# Reshaping a minibinder against an actinomycete nucleotidyltransferase domain

The starting design is a 68-residue minibinder that lies along a strand of its target, a nucleotidyltransferase domain-containing protein from Actinomycetes. All structures and binding outcomes here come from computation, not measurement.

Target sequence: MTDHAPTAALLDRFVTDIAPLVPLVSVWAHGSLAGGDYQPGRSDLDLIAVLPRPCTPEEEGRLAEVHGRLGAAIPLAAKLHCGYAAVTELDDPARSHLTWAHEEIIRRPITPVTRRELHDFG

Starting design: QLSFEPWPDSSGSFLLLINSYSARVRFDDDGVSIFDERDREVRVDVSDMTPSEAVERSTEALRELARQ

Predicted starting complex, target first:
Amino acid sequence: MTDHAPTAALLDRFVTDIAPLVPLVSVWAHGSLAGGDYQPGRSDLDLIAVLPRPCTPEEEGRLAEVHGRLGAAIPLAAKLHCGYAAVTELDDPARSHLTWAHEEIIRRPITPVTRRELHDFG
Amino acid sequence: QLSFEPWPDSSGSFLLLINSYSARVRFDDDGVSIFDERDREVRVDVSDMTPSEAVERSTEALRELARQ
């Protein structure tokens, strides 16, 4: 975990808030937070929540509400970017997944570029 | 080529977060290393797994570690 206590608290709060709303397999952080060059307040918090199945529209709405509340209450949450990907979608790059970023939920394909953004740092 | 790299990173490093428990995770060509809070390494061989299998196997390894 990061040494920055507010960031650690936000990540713990986020996982705690979404766990009762959607079935979660696990949540993964990547980018600078995972790589060791994290700069609180400047770096994005890049997350991928892995689900056993895609969200329903109702679950999507609940997730958007949680993100909205966190963003309104905690300035640091403005840096939080989270994709929501079903395990069954990870092996097929033509599938899409929900992504929360910049105060909205959008659908993005799991493309070679998306996997490459996560992969090219090895 | 490692087929499970669904979560690339600049160094191959990730944080895996489960139920207020976290671990550093490193993907390389033939496996996944999971490091506990004391940086003790648990190694998982995922060389013949799909990305979804590797994610599920790594998640279960962390859950087992957290129970101990």

The binder's first strand pairs with the target's through backbone hydrogen bonds, from L15 to target A29 and from L17 to target V27. Binder W7, F14, L16, V25, F27, V55 and S58 surround target W28, while the binder's helix also reaches target S26, V87, L90 and D91.

Each trial alters the template, meaning the best design so far, and is compared with it.

## Trial 1

Q: Binder S13, in the first strand, only grazes target A34. What does S13->R do?

A: It comes out ahead in the prediction and becomes the template. The binder shifts, and R13 brushes target A29, H30, A34 and G35. Its longer reach may help, though such light contacts leave the reason uncertain.

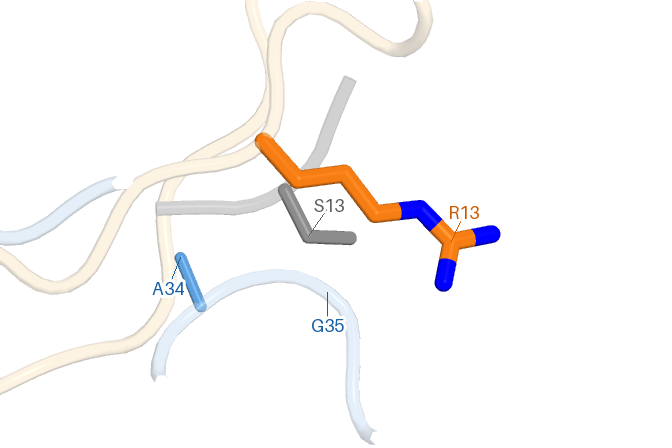
S13->R near target A34 and G35, with the old side chain gray, the new one orange and target residues blue. Dashes in these pictures mark polar contacts in a single prediction; the text goes by what most predictions agree on, which may be fewer bonds.

## Trial 2

Q: Binder P51, in the helix, rests on target L90. How does P51->Y fare?

A: The prediction is about level, so the template stays. Y51 keeps the L90 contact and adds a backbone hydrogen bond to target D91, plausibly because tyrosine has the amide hydrogen that proline lacks. In the shifted pose, binder W7 also reaches L90, without evident benefit.

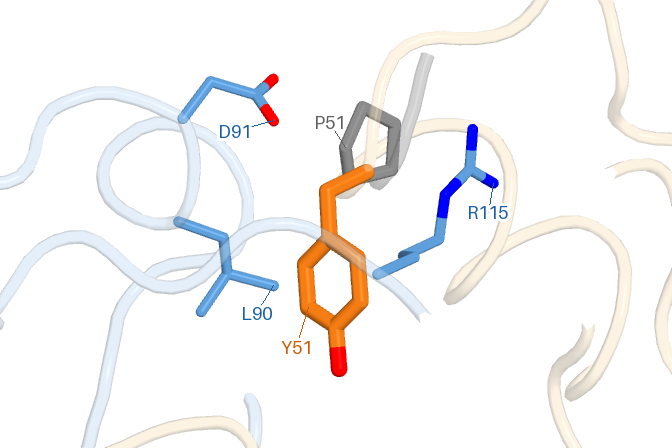
P51->Y with target L90, D91 and R115.

## Trial 3

Q: Binder L15 pairs with target A29 and packs against A29 and L33. What follows from L15->I?

A: This design comes out ahead in the prediction and is carried forward. The pose shifts, and I15 keeps the backbone bond while packing against target L33 and A34. Isoleucine's branch near the backbone suits strands, which may steady the pairing.

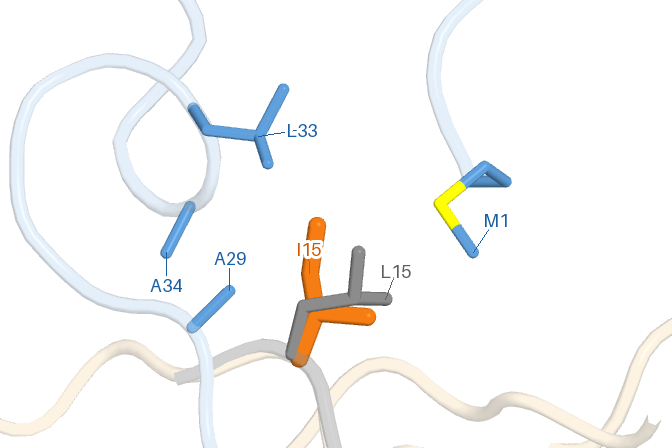
L15->I among target M1, A29, L33 and A34.

## Trial 4

Q: Binder A54, in the helix, has no lasting contact with the target. Does A54->R matter?

A: Yes, it comes out behind in the prediction. R54 finds no partner either, and the binder moves. The contacts do not explain the loss.

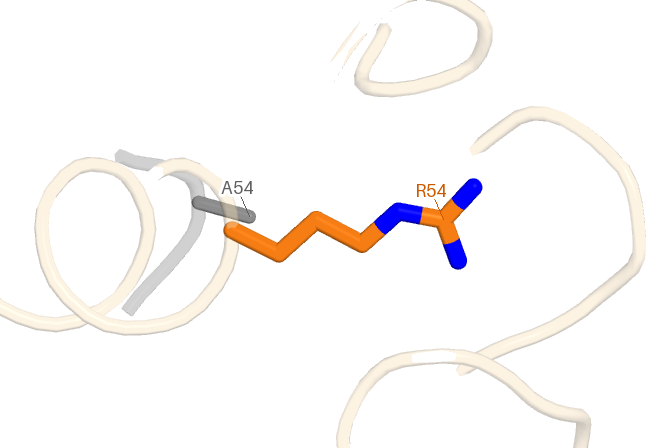
A54->R, with no target residue near enough to draw.

## Trial 5

Q: Binder D9, in a loop, lightly touches target H30 and G31. What about D9->R?

A: The variant falls behind in the prediction. R9 has no steady contact, and as the pose shifts, binder W7 leaves target I48 and binder S20 loses its hydrogen bond to target D12. The charge reversal may disturb how the binder sits.

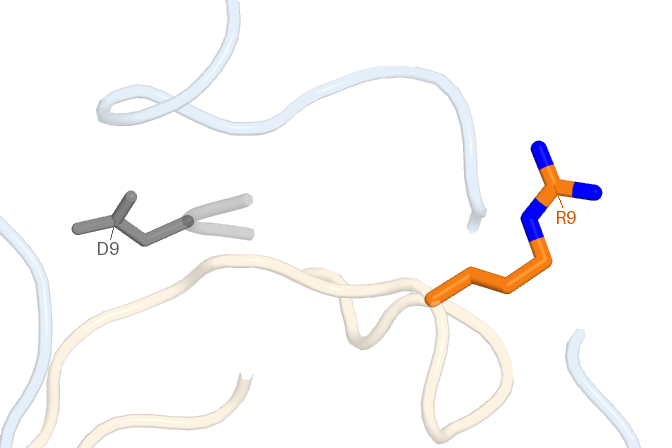
D9->R, with the old binder laid onto the new pose and no target residue close enough to show.

## Trial 6

Q: Binder E5, a loop residue, skims target T111 and P112. What happens with E5->R?

A: The prediction hardly moves, and the template stands. R5 makes no lasting contact, suggesting that the glutamate contributes little.

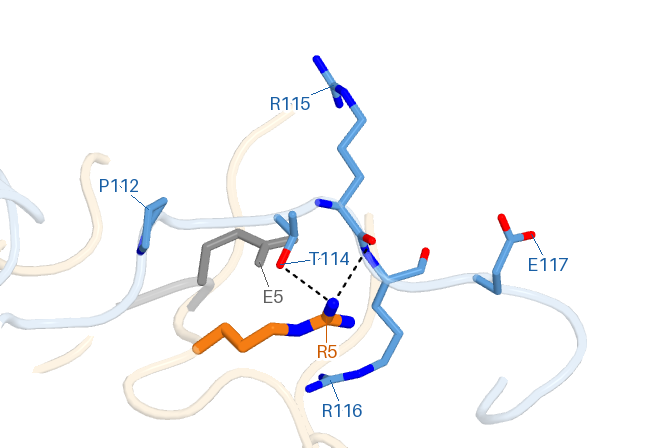
E5->R near target P112, T114, R115, R116 and E117.

## Trial 7

Q: Binder F14, in the first strand, lies against target W28 and H30. How does F14->V compare?

A: It comes out far behind in the prediction. V14 retains W28 but loses H30, and binder P51 parts from target L90. Valine is probably too small to fill the space the aromatic ring occupies.

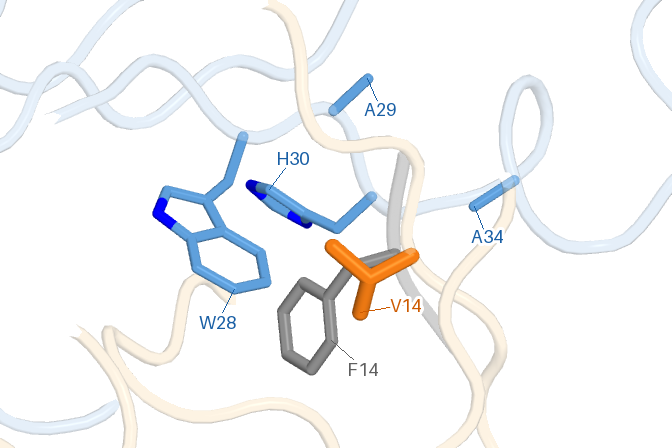
F14->V beside target W28, A29, H30 and A34.

## Trial 8

Q: Binder E5 still just grazes target T111 and P112. What does E5->A bring?

A: It draws level in the prediction and is not kept. A5 only brushes target V113. With acidic, basic and small side chains faring alike, this position appears tolerant.

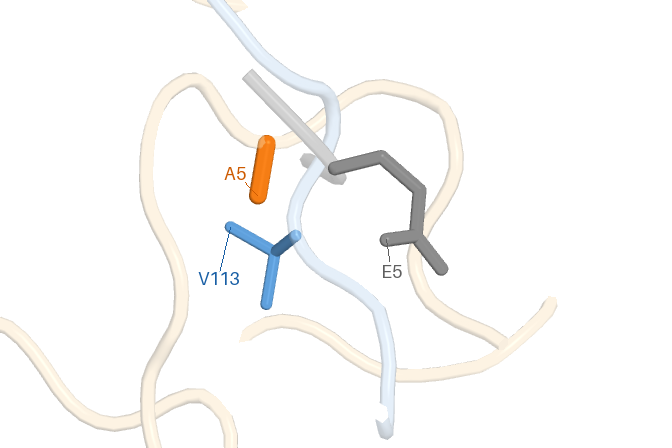
E5->A near target V113, with the old binder laid onto the new pose.

## Trial 9

Q: Binder E5 skims target T111 and P112, and binder S22, in the second strand, skims target M1. What if E5->R accompanies S22->T?

A: Together they come out behind in the prediction. The pose shifts, with R5 making no steady contact and T22 packing against M1. Since E5->R alone is neutral, suspicion falls on the threonine or the combination, despite the closer contact.

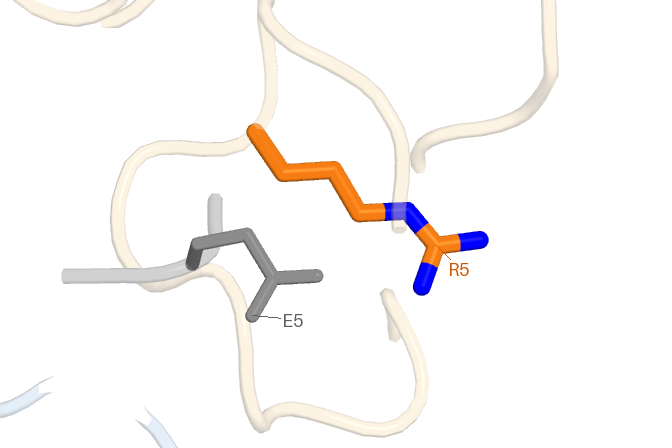
E5->R, with the old binder laid onto the new pose and no target residue within drawing range.

## Trial 10

Q: Binder I18, in the first strand, lightly touches target S26, while binder P51 rests on target L90. How do I18->L and P51->A fare together?

A: The prediction puts them behind the template. L18 grazes target V25, and A51 trades the L90 contact for a backbone hydrogen bond to target D91. Poorer packing or a less strand-friendly residue could be responsible, but this trial cannot separate the two.

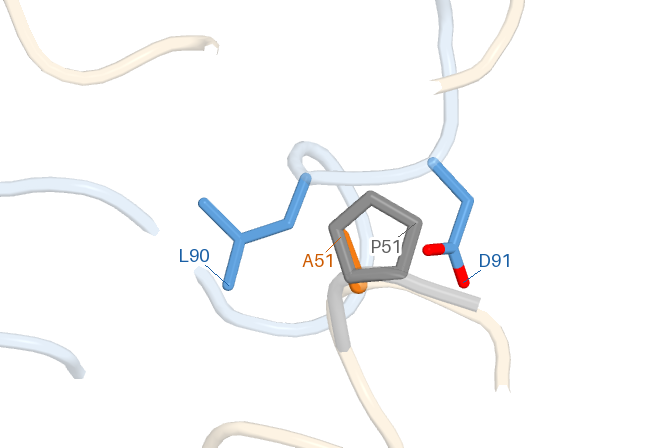
P51->A beside target L90 and D91.

## Trial 11

Q: Binder I18 grazes target S26, and binder V25, in the second strand, packs against target W28. What comes of I18->T with V25->S?

A: The pair lands far behind in the prediction. No reliable pose emerges, so there are no new contacts to read. Making both hydrophobic positions polar may weaken the fold or the cover over W28, though neither replacement can be blamed alone.

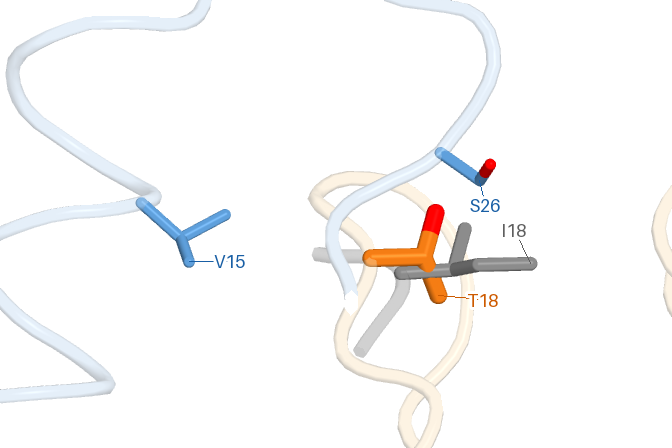
I18->T with target V15 and S26.

## Trial 12

Q: Binder D9 brushes target H30 and G31, and binder N19, in the loop after the first strand, brushes target D12 and V15. What do D9->R and N19->P do together?

A: They come out ahead in the prediction, and both enter the template. R9 has no steady contact, but P19 packs against target V15. In the shifted pose, binder I15 exchanges target A34 for M1, and binder I18 settles on target S26. Binder L17 leaves target M1, and binder S20 loses its bond to target D12.

Because D9->R alone falls behind, proline likely supplies the gain, at least alongside R9. Its nonpolar ring suits valine and may stiffen the loop.

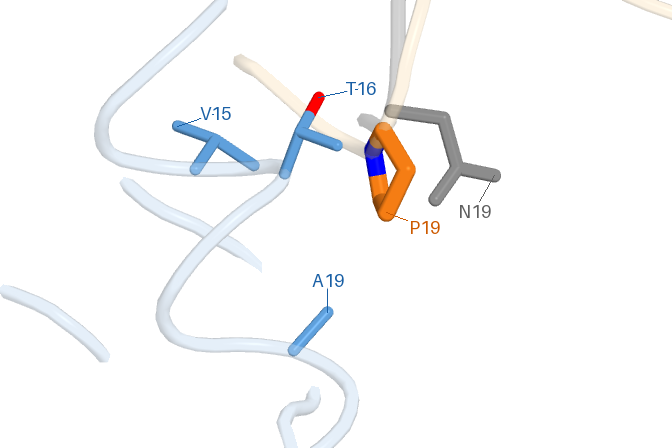
N19->P near target V15, T16 and A19.

## Trial 13

Q: Binder W7, in a loop, packs against target W28 and L90. Binder S52, in the helix, touches target V87 and hydrogen-bonds to target D91. What is the effect of W7->F with S52->E?

A: The predicted result is about even, leaving the template in place. F7 keeps both contacts, while E52 keeps only V87. Binder T50 also loses D91, perhaps because the two acids repel, and binder E56 leaves V87. As the pose shifts, binder I15 gains target A34 and binder L17 gains target M1, which may compensate.

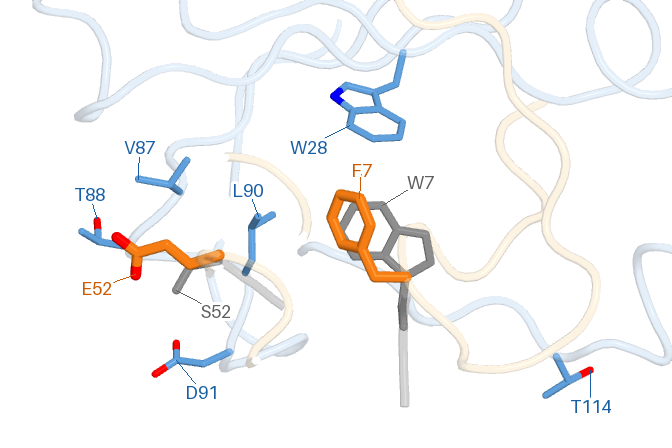
W7->F and S52->E with target W28, V87, L90 and D91.

## Trial 14

Q: Binder P51 sits against target L90. How does P51->A do by itself?

A: It comes out neither ahead nor behind in the prediction, and proline stays. A51 holds L90 and adds the backbone bond to target D91, while binder I15 regains target A34. This hints that I18->L causes the loss in trial 10, although the template differs.

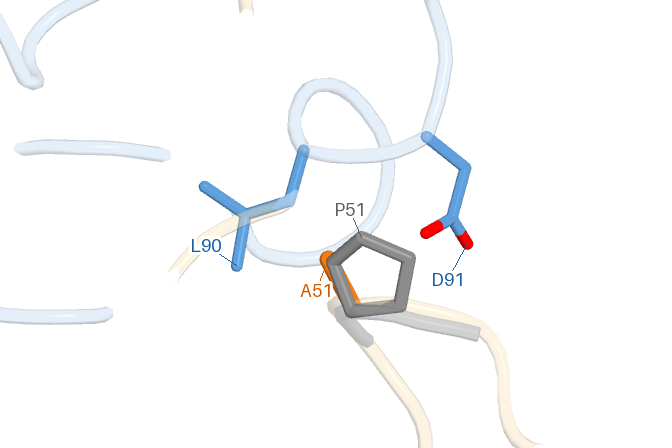
P51->A next to target L90 and D91.

## Trial 15

Q: Binder W7 contacts target W28 and L90. What does W7->F do alone?

A: The prediction is essentially unchanged, as is the template. F7 has no lasting target contact here, so the tryptophan's packing seems dispensable.

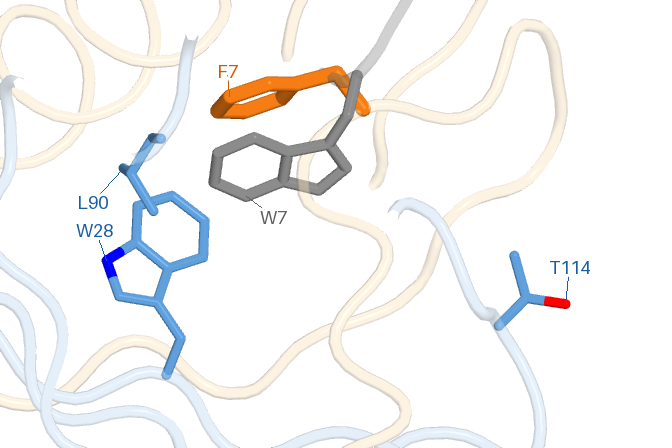
W7->F with target W28, L90 and T114.

## Trial 16

Q: Binder L2, in a loop, has no steady target contact, while binder F14 packs against target W28 and H30. What about L2->I with F14->W?

A: They match the template in the prediction and are not adopted. I2 remains uninvolved, W14 adds target A29 and I48 to the existing contacts, and binder I15 reaches target A34. Phenylalanine apparently already supplies enough bulk.

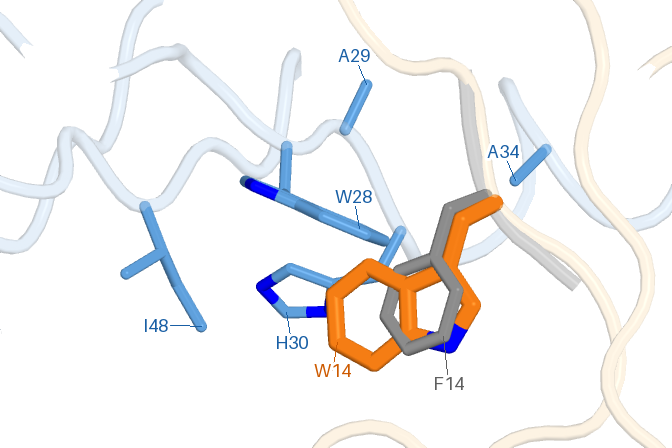
F14->W among target W28, A29, H30, A34 and I48.

## What does this target want from a binder?

The best design is the template from trial 12, carrying D9->R, S13->R, L15->I and N19->P. It comes out far ahead of the start in the prediction, with a confidently modelled interface.

Final design: QLSFEPWPRSSGRFILLIPSYSARVRFDDDGVSIFDERDREVRVDVSDMTPSEAVERSTEALRELARQ

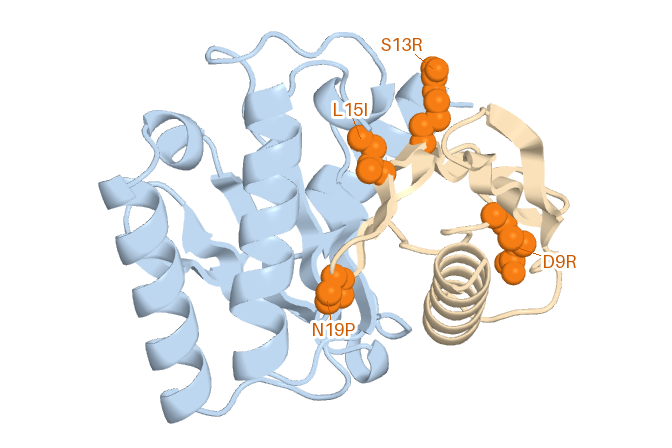
The final complex, with the target pale blue, the binder pale orange and side chains that differ from the start as orange spheres.

The predictions favor a strand paired with target V27 and A29, and hydrophobic cover around target W28. On the binder, they favor a large aromatic at 14, isoleucine at 15, arginine at 13 and proline at 19, facing target V15. R9 is carried along without evidence that it helps.

The helix completes the modelled interface, with V55 against target W28, V50 and L90, and T59 and R63 hydrogen-bonding to target S26 and V25. Those binder positions are untested. Binder positions 5 and 51 tolerate variety, 7 accepts phenylalanine, and extra bonds to target D91 bring no predicted gain.

The predictions argue most strongly against shrinking binder F14 or making binder I18 and V25 polar together. They also disfavor arginine at 54, arginine at 9 without P19 and, less certainly, leucine at 18 and threonine at 22.